# Substitutions at the interface of a minibinder for a PNPOx-like domain

The site posed a mixed chemical problem. A shallow nonpolar patch on one helix lay among lysines and arginines, next to a strand lined with small polar side chains. A binder therefore had to bury greasy surface, answer positive charge and satisfy hydrogen-bonding groups at once. The target was the pyridoxamine 5'-phosphate oxidase N-terminal domain-containing protein from an Actinomycetota bacterium, possibly one domain of a longer chain. All structures and outcomes reported here were computed by a prediction model, and none has been tested at the bench.

Target sequence: MNLLDFASKEYVILTTYKRDGTPIPTVVWIAQHENYLVVTTSNNAGKVKRIRNNSEVTLCETNRSGTERLTEEFVAQGYEVLDEKEKLSGVSAIRSKYGAVGKAMTQGPMDNRSILKITELTE

Starting minibinder sequence: HVLSIEEADALAASLPPSARRVYRRLKERISGRFSRRRLRDILSNFARGLAELAAENATAKDYETALDHQLNYLGLGSDDDEFLISDDQ

Structure prediction before any mutation:
Amino acid sequence: MNLLDFASKEYVILTTYKRDGTPIPTVVWIAQHENYLVVTTSNNAGKVKRIRNNSEVTLCETNRSGTERLTEEFVAQGYEVLDEKEKLSGVSAIRSKYGAVGKAMTQGPMDNRSILKITELTE
Amino acid sequence: HVLSIEEADALAASLPPSARRVYRRLKERISGRFSRRRLRDILSNFARGLAELAAENATAKDYETALDHQLNYLGLGSDDDEFLISDDQ
């Protein structure tokens, strides 16, 4: 399974880690943009803070409620997107993937929105 | 173009029962967790999103999906230990 195979999954568990190594799983919408994956979240959500401290993440396909793990865990890296143009492109990718609900839920200003990019783990 | 909390409540009240239910549930989950400005912005955006879904004849499942996404987006899914209460003003 490759990183970009997750682009077709409707729901993904993105696991981020506390400083002490505690895994924090959260269900996310995920989409492909260029050669990486994007996730959107509120800029004060815990996953943003955790990624700033530790870029290692894991991905696993799940159902809507996050109660089932449908793939093996895939280790990757996550980074906060800082460039506003790239953030808009990332939101557009999510909007395009998730149809009417995606369009409805990605409206509004970007000032409280973070975009996380998920890339392959570097050696 | 941001709706006041009262305007967002009124907009949500005009929507189908399933949309009204998820709006109320979100409001209950986020009350006391955000500043007044953030609460207003969250409710305004969500109510307008629900109105768009209603205009497209969304199903009850669509409204539940919108709520689940919104809670996870805010960091309030099944993992709420990292949520900042101090952002309330």
């Amino acid at each position: 399974m490759n990183l970009l195979d997750f682009a077709s999954k409707e729901y993904v568990i993105l696991t981020t880690y506390k400083r002490d190594g505690t895994p924090i799983p959260t269900v996310v919408w995920i989409a492909q943009h260029e050669n990486y994956l994007v996730v959107t979240t509120s800029n004060n959500a815990g996953k943003v803070k955790r990624i700033r401290n530790n870029s290692e993440v894991t991905l696993c396909e799940t159902n809507r409620s996050g109660t089932e793990r449908l793939t093996e865990e895939f280790v990757a890296q996550g980074y906060e997107v800082l460039d506003e143009k790239e953030k808009l492109s990332g939101v557009s990718a999510i909007r395009s993937k998730y149809g009417a609900v995606g369009k409805a839920m990605t409206q509004g200003p970007m000032d409280n929105r973070s975009i996380l990019k998920i890339t392959e783990l570097t050696e | 173009h941001v709706l006041s909390i009262e305007e967002a409540d009124a907009l949500a009240a005009s929507l189908p029962p399933s949309a009204r239910r998820v709006y109320r549930r979100l409001k209950e989950r986020i009350s006391g967790r955000f500043s007044r400005r953030r609460l207003r912005d969250i409710l305004s955006n969500f109510a307008r999103g629900l109105a768009e879904l209603a205009a497209e004849n969304a199903t009850a499942k669509d409204y539940e999906t919108a709520l689940d996404h919104q809670l996870n987006y805010l960091g309030l899914g099944s993992d709420d230990d990292e949520f900042l209460i101090s952002d309330d003003q």

The nonpolar patch comprised target Ala100, Val101, Ala104 and Met105. In the starting model, binder Leu53 on helix 3 lay against the first three, while Phe46, Ala66, His69 and Gln70 met target Met105. Binder Asp68 on helix 4 formed a salt bridge with target Arg64, and Asp81 and Glu82 in the C-terminal loop paired with target Lys18 and Arg50. Binder Tyr73, near the end of helix 4, covered target Thr40, Thr41, Ser42 and Arg113. This design was the first reference; a variant replaced it only when it came out ahead.

## p.Asp62Gln, p.Asp68Asn and p.Gln70Ser

This variant carried three substitutions on helix 4 and scored far below the reference, which was retained. Asp62 had rested against target Val101, Asp68 had paired with target Arg64, and Gln70 had lain against target Met105. The variant was not placed reliably, so its new contacts could not be read. Loss of the negative charge opposite target Arg64 may have contributed, but the three changes were not separated.

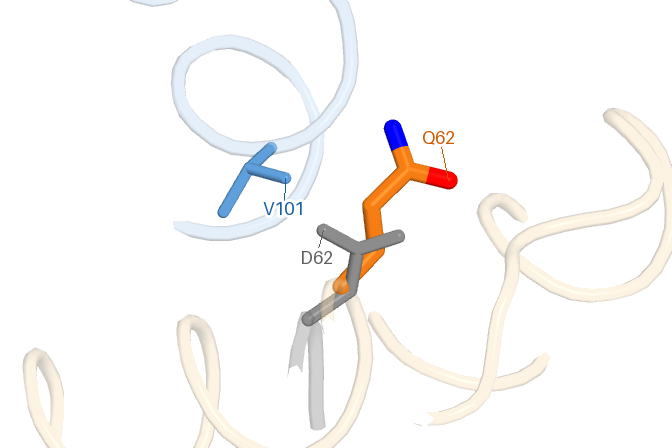
Close-up of p.Asp62Gln near target Val101, with the old side chain in gray, the new one in orange and the target in blue. Dashes in these pictures mark polar contacts in a single prediction; a bond that most other predictions lack is treated as absent in the text.

## p.Ala66Met and p.Gly75Leu

The variant paired a helix 4 substitution with one in the loop that follows, and was predicted to impair binding severely. The reference stood. Ala66 had fitted against target Met105, whereas Gly75 had made only slight contact with target Ala45. Both replacements were much larger, and crowding is a plausible reason for the loss. Without a dependable model of the variant, neither could be singled out.

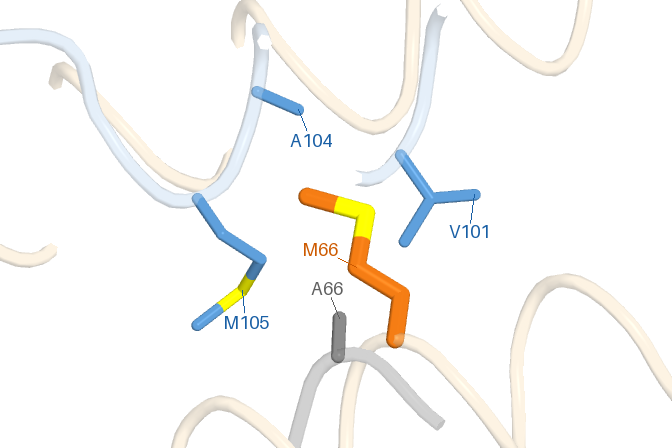
Close-up of p.Ala66Met, with target Val101, Ala104 and Met105.

## p.Asn45Leu, p.Leu53Phe and p.Asp81Ser

Substitutions at two helix 3 positions and one loop position made up this variant, which showed a large predicted loss and was not adopted. Asn45 had only grazed target Gln107, Gly108 and Pro109. Leu53 had filled the space over target Ala100, Val101 and Ala104, and Asp81 had formed a salt bridge with target Lys18. Serine has no charge with which to keep that pairing, and phenylalanine is bulkier than leucine. Either could have mattered, but the binding arrangement was too uncertain to tell.

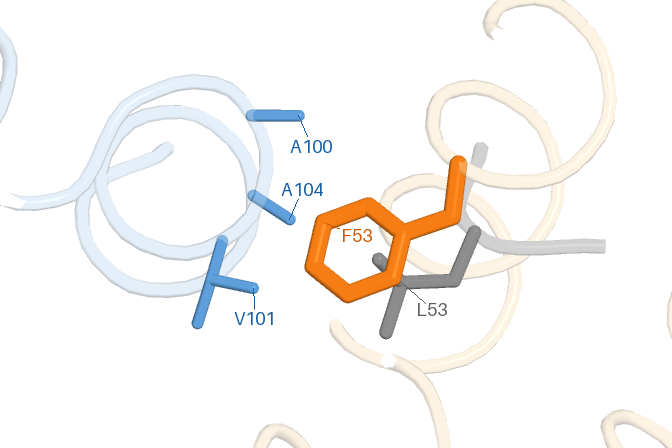
Close-up of p.Leu53Phe, with target Ala100, Val101 and Ala104.

## p.Leu53Met, p.Asp62Ser and p.Glu82Tyr

This variant was computed to be strongly unfavorable, and the reference did not change. Methionine kept position 53 nonpolar opposite target Ala100, Val101 and Ala104. Serine shortened the side chain that had met target Val101, and tyrosine removed the charge that had paired with target Arg50. That lost charge offers one possible explanation. The model gave no trustworthy view of the new interface, so the contribution of each change remained open.

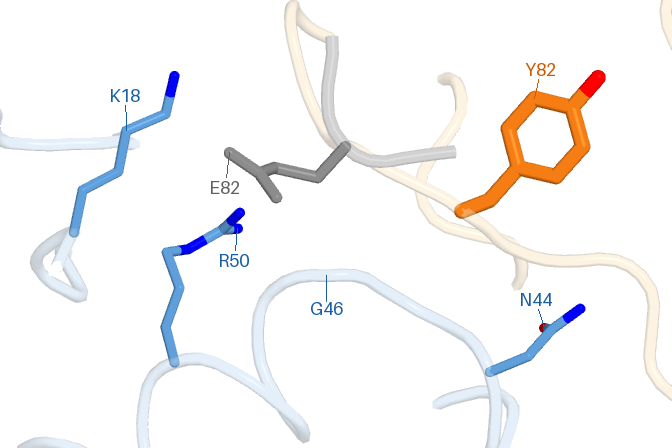
Close-up of p.Glu82Tyr laid onto the pose of the earlier design, with target Lys18, Asn44, Gly46 and Arg50.

## p.Arg38Asn and p.Lys61Asp

The variant joined a helix 3 substitution to one on helix 4 and came out far ahead in the prediction, becoming the new reference with both changes. Arg38 had hydrogen-bonded to target Ser42 and lain against target Asn112; Asn38 kept no lasting contact. Lys61 had made none, whereas Asp61 formed a salt bridge with target Arg64 and a hydrogen bond to it through its own backbone. Binder Glu52 also settled against target Ala104. Replacing a positive charge with a negative one near target Arg64 probably helped, although the pair was not separated.

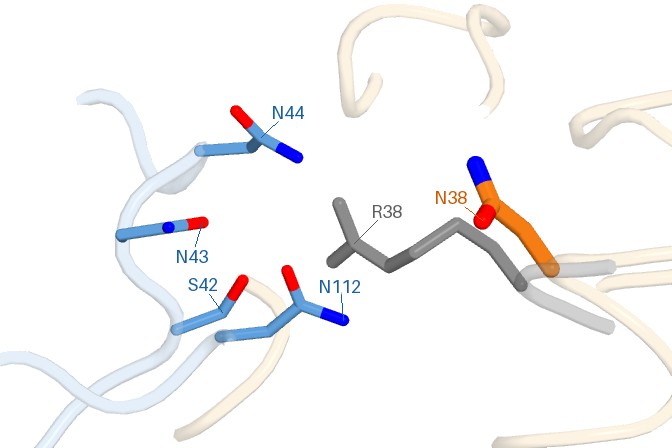
Close-up of p.Arg38Asn, with target Ser42, Asn43, Asn44 and Asn112.

## p.Glu52Ala and p.Glu82Lys

With one substitution on helix 3 and one in the C-terminal loop, this variant scored level with the reference, which was kept. In the reference, Glu52 lay against target Lys103 and Ala104 and formed a salt bridge with Lys103. Ala52 only skimmed target Ala104 and Gln107. Glu82, by now in slight contact with target Lys18, Gly46 and Arg50, gave way to a lysine with no lasting contact. The contacts alone would have suggested a loss, so they do not explain the even result.

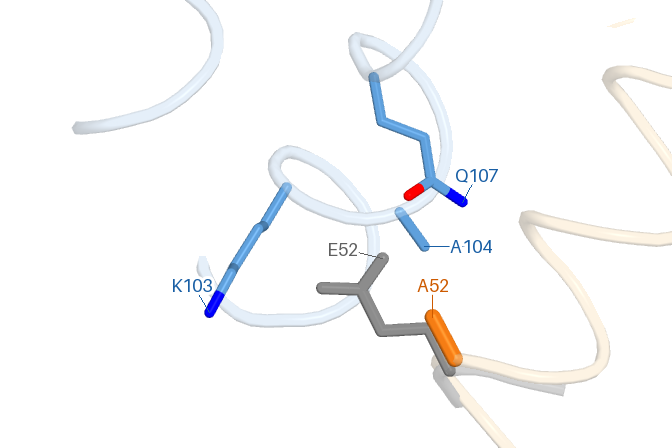
Close-up of p.Glu52Ala, with target Lys103, Ala104 and Gln107.

## p.Leu53Val, p.Asp61Gln and p.His69Trp

This variant, with one change on helix 3 and two on helix 4, fell far below the reference and was set aside. Valine was a smaller nonpolar group opposite target Ala100, Val101 and Ala104. Glutamine could not maintain the salt bridge that Asp61 had made with target Arg64. Tryptophan replaced the histidine that had sat against target Trp29 and Met105. The lost charge is a reasonable suspect, but the variant's placement was unreliable and the changes were tied together.

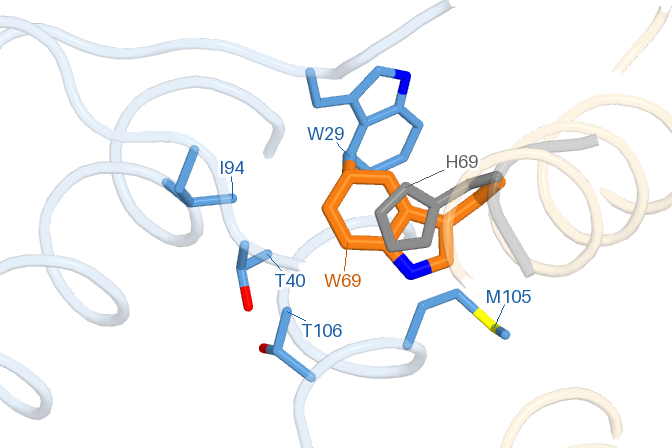
Close-up of p.His69Trp, with target Trp29, Thr40, Ile94, Met105 and Thr106.

## p.Asn45Val and p.Asp68Ser

Here the substitutions fell on helices 3 and 4, and the variant came out behind by a clear margin, leaving the reference in place. The backbone of Asn45 had hydrogen-bonded to target Gln107; Val45 retained only slight contact there. Ser68 still lay against target Arg64 but lost the salt bridge made by Asp68, and neighboring Thr65 no longer rested on that arginine. The weaker polar and charged contacts are consistent with the predicted loss, without showing which substitution mattered more.

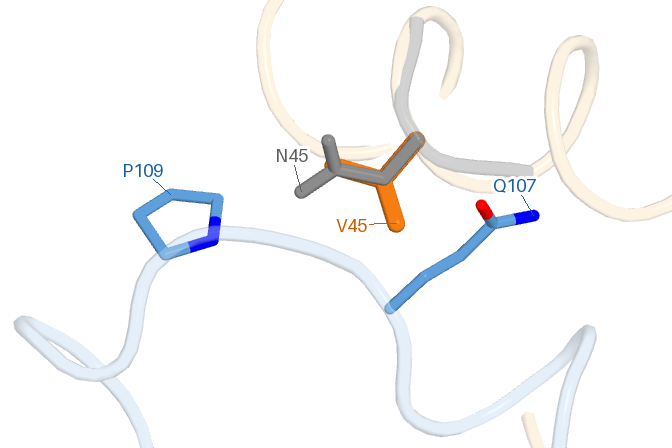
Close-up of p.Asn45Val, with target Gln107 and Pro109.

## p.Arg48His and p.Asn72Tyr

The variant combined a helix 3 substitution with one on helix 4 and showed a large predicted loss, so it was not carried forward. Residue 48 only grazed target Gln107 before and after. Tyr72 kept the contact with target Val27 and the backbone hydrogen bond to target Lys47, and its side chain gained a hydrogen bond to the backbone of target Arg64. In exchange, Asp61 lost its backbone hydrogen bond to that arginine and Thr65 lost its packing there. The bulk of tyrosine may have disturbed these neighbors, though such modest changes only partly account for the size of the drop.

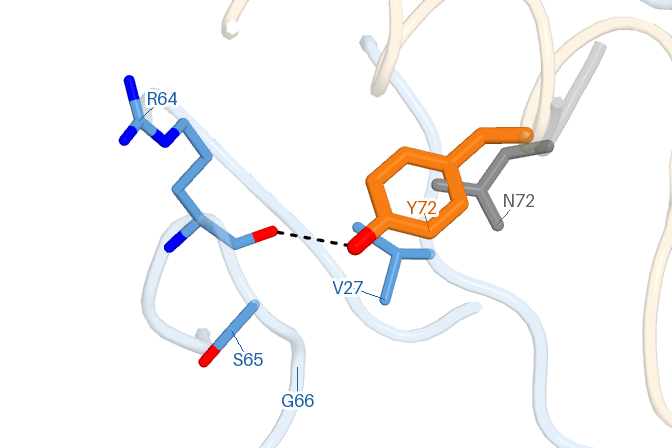
Close-up of p.Asn72Tyr, with target Val27, Arg64, Ser65 and Gly66.

## p.Tyr73Ser, p.Asp80Ser and p.Glu82Gln

This variant, altered at the end of helix 4 and in the C-terminal loop, was computed to be highly unfavorable. The reference was unchanged. Tyr73 had covered target Thr40, Thr41, Ser42 and Arg113, with backbone hydrogen bonds to Thr41 and Ser42. Ser73 lost those bonds and only brushed target Thr41, Ser42, Ala45 and Lys47. Asp80 and Glu82 had made slight contacts, which their replacements did not keep. Loss of the large aromatic surface was the most evident change at the interface.

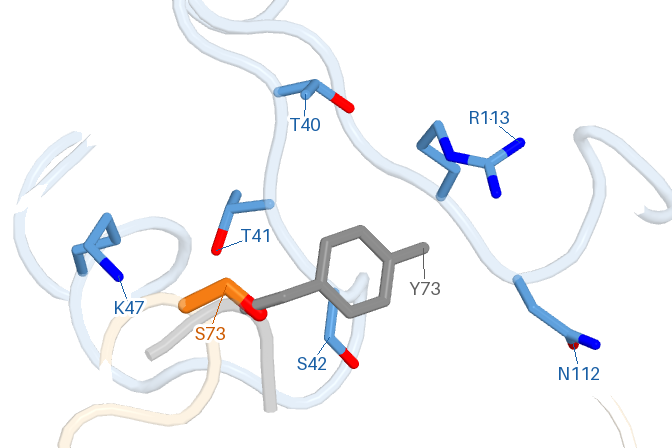
Close-up of p.Tyr73Ser, with target Thr40, Thr41, Ser42, Lys47, Asn112 and Arg113.

## p.Tyr73Ser and p.Leu74Val

Two neighboring substitutions at the end of helix 4 formed this variant, which again scored far below the reference and was not retained. Ser73 gave the same thin contacts as before, without the tyrosine's coverage of the target strand or its backbone hydrogen bonds. Leu74 had only grazed target Ser42 and Ala45, and Val74 lost even that. Because p.Tyr73Ser was the element shared with the preceding variant, it was the likelier source of the loss, though it was never examined alone.

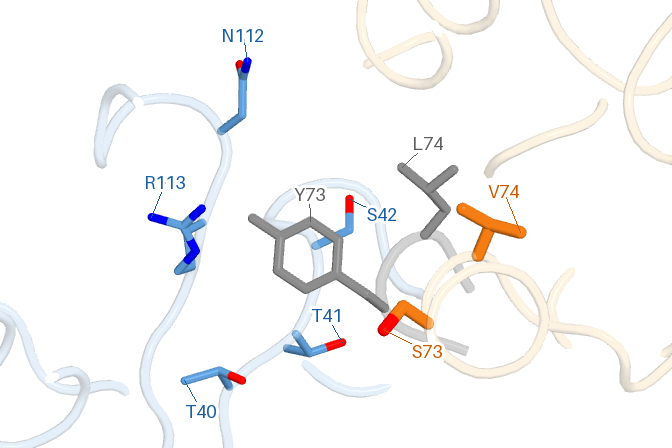
Close-up of p.Tyr73Ser and p.Leu74Val, with target Thr40, Thr41, Ser42, Asn112 and Arg113.

## p.Glu52Leu and p.Leu53Lys

Adjacent helix 3 positions were changed in this variant, and the prediction placed it far behind the reference, which remained in use. Glu52 had paired with target Lys103, while Leu53 had covered target Ala100, Val101 and Ala104. The substitutions put a nonpolar group at the first position and a positive charge at the second. A charged lysine suits that nonpolar patch poorly, which may explain much of the loss. No reliable arrangement was available to confirm it.

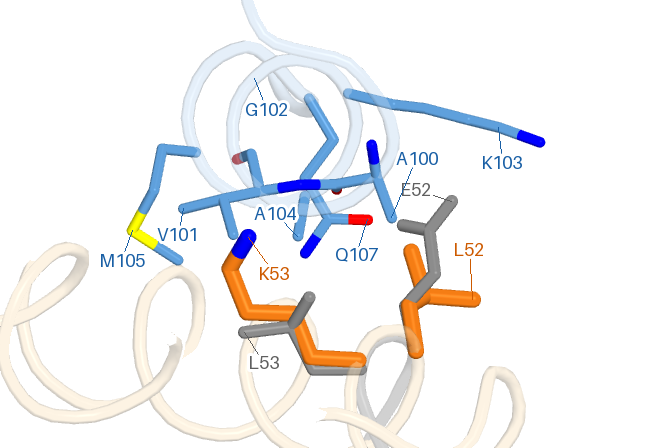
Close-up of p.Leu53Lys and p.Glu52Leu laid onto the pose of the earlier design, with target Ala100, Val101, Gly102, Lys103, Ala104, Met105 and Gln107.

## p.Asp62Leu, p.Thr65Ser and p.Asp79Tyr

This variant combined two helix 4 substitutions with one in the loop and was predicted to impair binding, plainly but not drastically. It did not replace the reference. Leu62 touched target Val101 more lightly than Asp62 had. Ser65 exchanged contacts with target Arg64 for a hydrogen bond to target Tyr11. Tyr79, where aspartate had made no lasting contact, reached target Pro25, Val27 and Gly66 and hydrogen-bonded to the backbone of Gly66. The weakened contact with target Arg64 may have outweighed these additions.

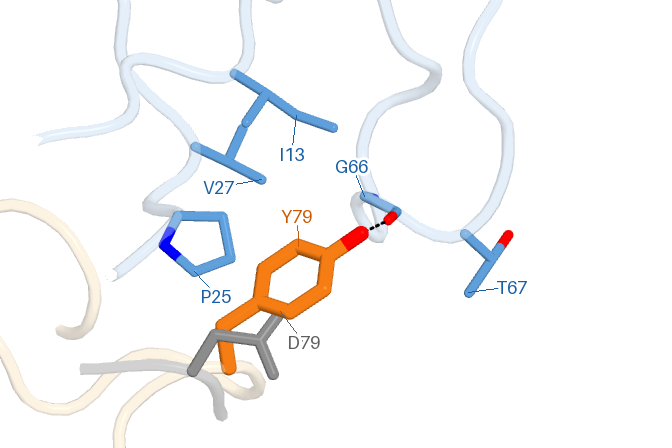
Close-up of p.Asp79Tyr, with target Ile13, Pro25, Val27, Gly66 and Thr67.

## p.Ala66Met, p.Leu74Val and p.Gly75Ser

Substitutions on helix 4 and in the following loop came together in this variant, which scored far below the reference and was dropped. Methionine again replaced the small residue against target Met105, this time beside a much smaller change at position 75. Leu74 and Gly75 had made only slight target contacts. The repeated large loss fits a lack of room for methionine at position 66, but the uncertain placement and accompanying changes prevented a firm assignment.

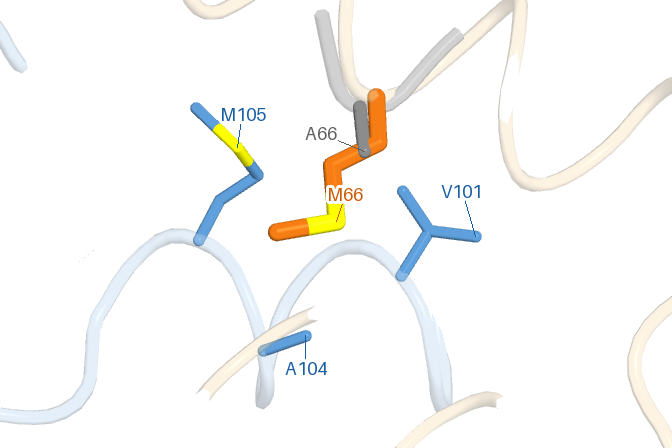
Close-up of p.Ala66Met, with target Val101, Ala104 and Met105.

## p.Ala66Arg and p.Glu82Ile

The variant carried one helix 4 substitution and one loop substitution, and a large predicted loss left the reference as it was. Arginine brought both length and positive charge to the place where Ala66 had met target Met105. Isoleucine replaced a glutamate that had only lightly touched target Lys18, Gly46 and Arg50. A charged group beside the nonpolar patch is a likely liability, although the interface could not be modelled with confidence.

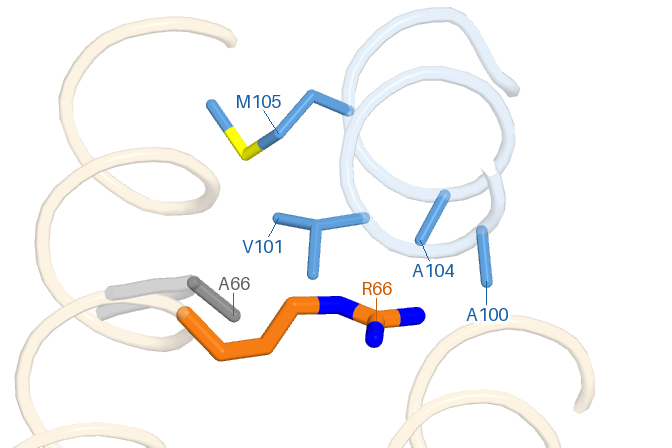
Close-up of p.Ala66Arg, with target Ala100, Val101, Ala104 and Met105.

## p.Asn38Arg, p.Arg48His and p.Glu52Met

Three helix 3 substitutions defined this variant, which came out ahead of the reference by a clear margin and replaced it, with all three changes retained. Arg38 restored the hydrogen bond to target Ser42 and the contact with target Asn112. His48, like Arg48, only grazed target Gln107. Met52 gave up the salt bridge with target Lys103 but lay against target Lys103, Ala104 and Gln107. The recovered polar contact and added nonpolar surface both fit the predicted gain, whose source was not isolated.

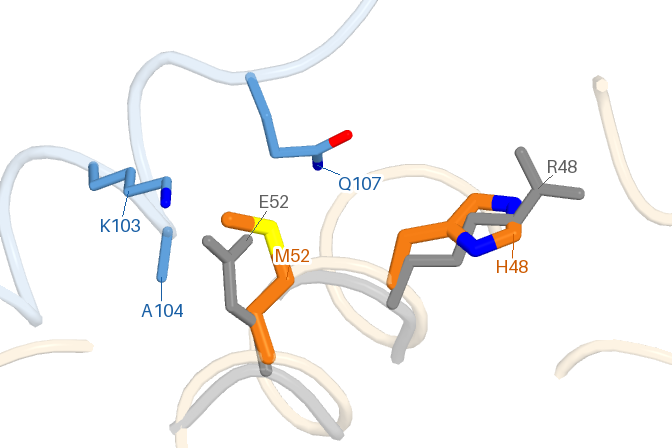
Close-up of p.Glu52Met and p.Arg48His, with target Lys103, Ala104 and Gln107.

## p.Gly49Asn and p.Tyr73Thr

This variant, changed on helices 3 and 4, was computed to be far less favorable than the new reference, which was kept. Asn49 lay against target Ala104 and Met105 and hydrogen-bonded to target Gln107, where glycine had made only slight contact. Thr73 preserved the backbone hydrogen bonds to target Thr41 and Ser42 but packed only on Thr41. Asn45 also lost its backbone bond to target Gln107, and Leu53 its contact with target Ala100. Threonine's smaller, nonaromatic side chain probably contributed to the loss.

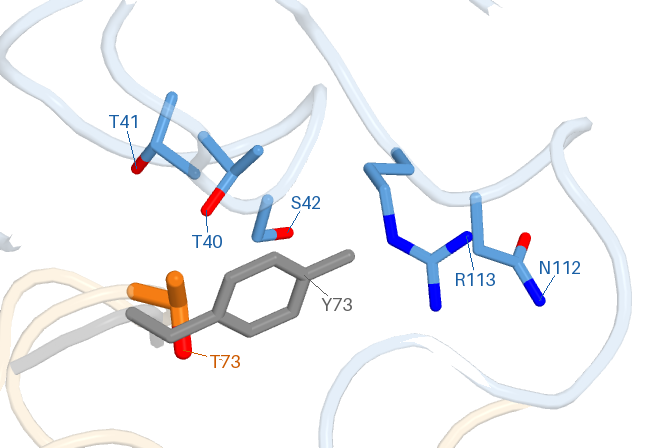
Close-up of p.Tyr73Thr, with target Thr40, Thr41, Ser42, Asn112 and Arg113.

## p.His48Tyr, p.Thr65Trp and p.Asp80Gln

One helix 3, one helix 4 and one loop substitution made up this variant, which fell far behind the reference and was not adopted. Tyr48 still only grazed target Gln107, and residue 80 made no lasting contact in either form. Trp65 spread over target Glu10, Tyr11, Trp29, Arg64, Tyr98 and Val101, but the hydrogen bond from Thr65 to target Arg64 was gone. Met52 also lost its packing on target Lys103, and Leu53 its packing on target Ala100. The bulk of tryptophan may have cost more in fit than it gained in contact.

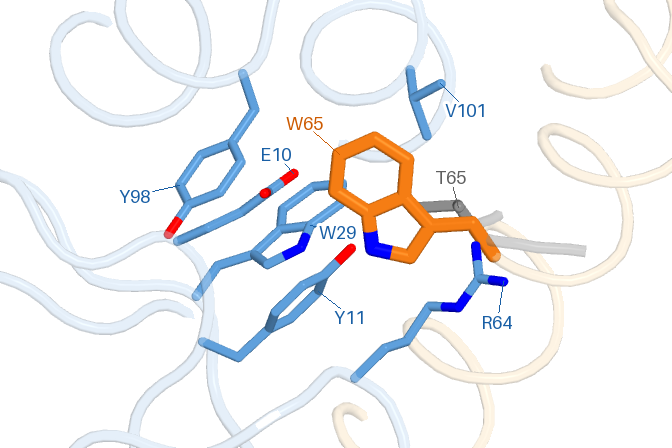
Close-up of p.Thr65Trp, with target Glu10, Tyr11, Trp29, Arg64, Tyr98 and Val101.

## The final design

The best design was the reference established by p.Asn38Arg, p.Arg48His and p.Glu52Met. Relative to the starting sequence, it carried p.Arg48His, p.Glu52Met and p.Lys61Asp, with the original Arg38 restored. It was predicted to be far better than the start, and its interface was modelled with confidence.

Final minibinder sequence: HVLSIEEADALAASLPPSARRVYRRLKERISGRFSRRRLRDILSNFAHGLAMLAAENATADDYETALDHQLNYLGLGSDDDEFLISDDQ

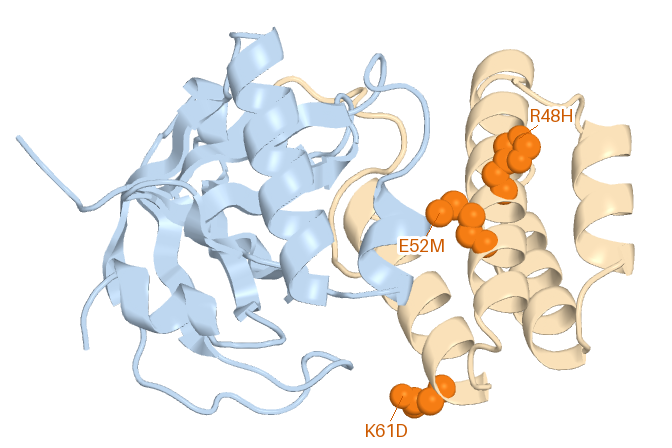
The whole final complex, with the target in pale blue, the binder in pale orange and the side chains that differ from the start shown as orange spheres.

## What this target wants from a binder

The predictions favored a nonpolar center flanked by negative charge. Leucine at binder position 53 served the patch formed by target Ala100, Val101 and Ala104; variants with phenylalanine, methionine, valine or lysine there all scored far lower, though always alongside other changes. Position 66 favored a small residue: alanine was retained, while methionine, twice, and arginine accompanied large losses. At position 52, methionine was part of a gain and alanine part of an even result, so the acid seemed dispensable.

Around target Arg64, the predictions favored aspartate at binder positions 61 and 68, with threonine between them at 65. Variants lacking either aspartate, or replacing the threonine with serine or tryptophan, came out behind, but none isolated the residue. At position 73, tyrosine was the best supported choice: serine in two variants and threonine in a third accompanied large losses. Threonine's result suggests that keeping the backbone hydrogen bonds to the target strand was not enough without the aromatic side chain.

Arginine at position 38 suited target Ser42 and Asn112, yet a large gain also occurred without it, so it appeared helpful rather than essential. The acids of the C-terminal loop had no listed contacts in the final interface, which makes them a lower priority. The main things to avoid were positive charge against the nonpolar patch, loss of negative charge near target Arg64, and bulky residues in tight places. As the tryptophan at position 65 showed, more contact did not ensure a better predicted result.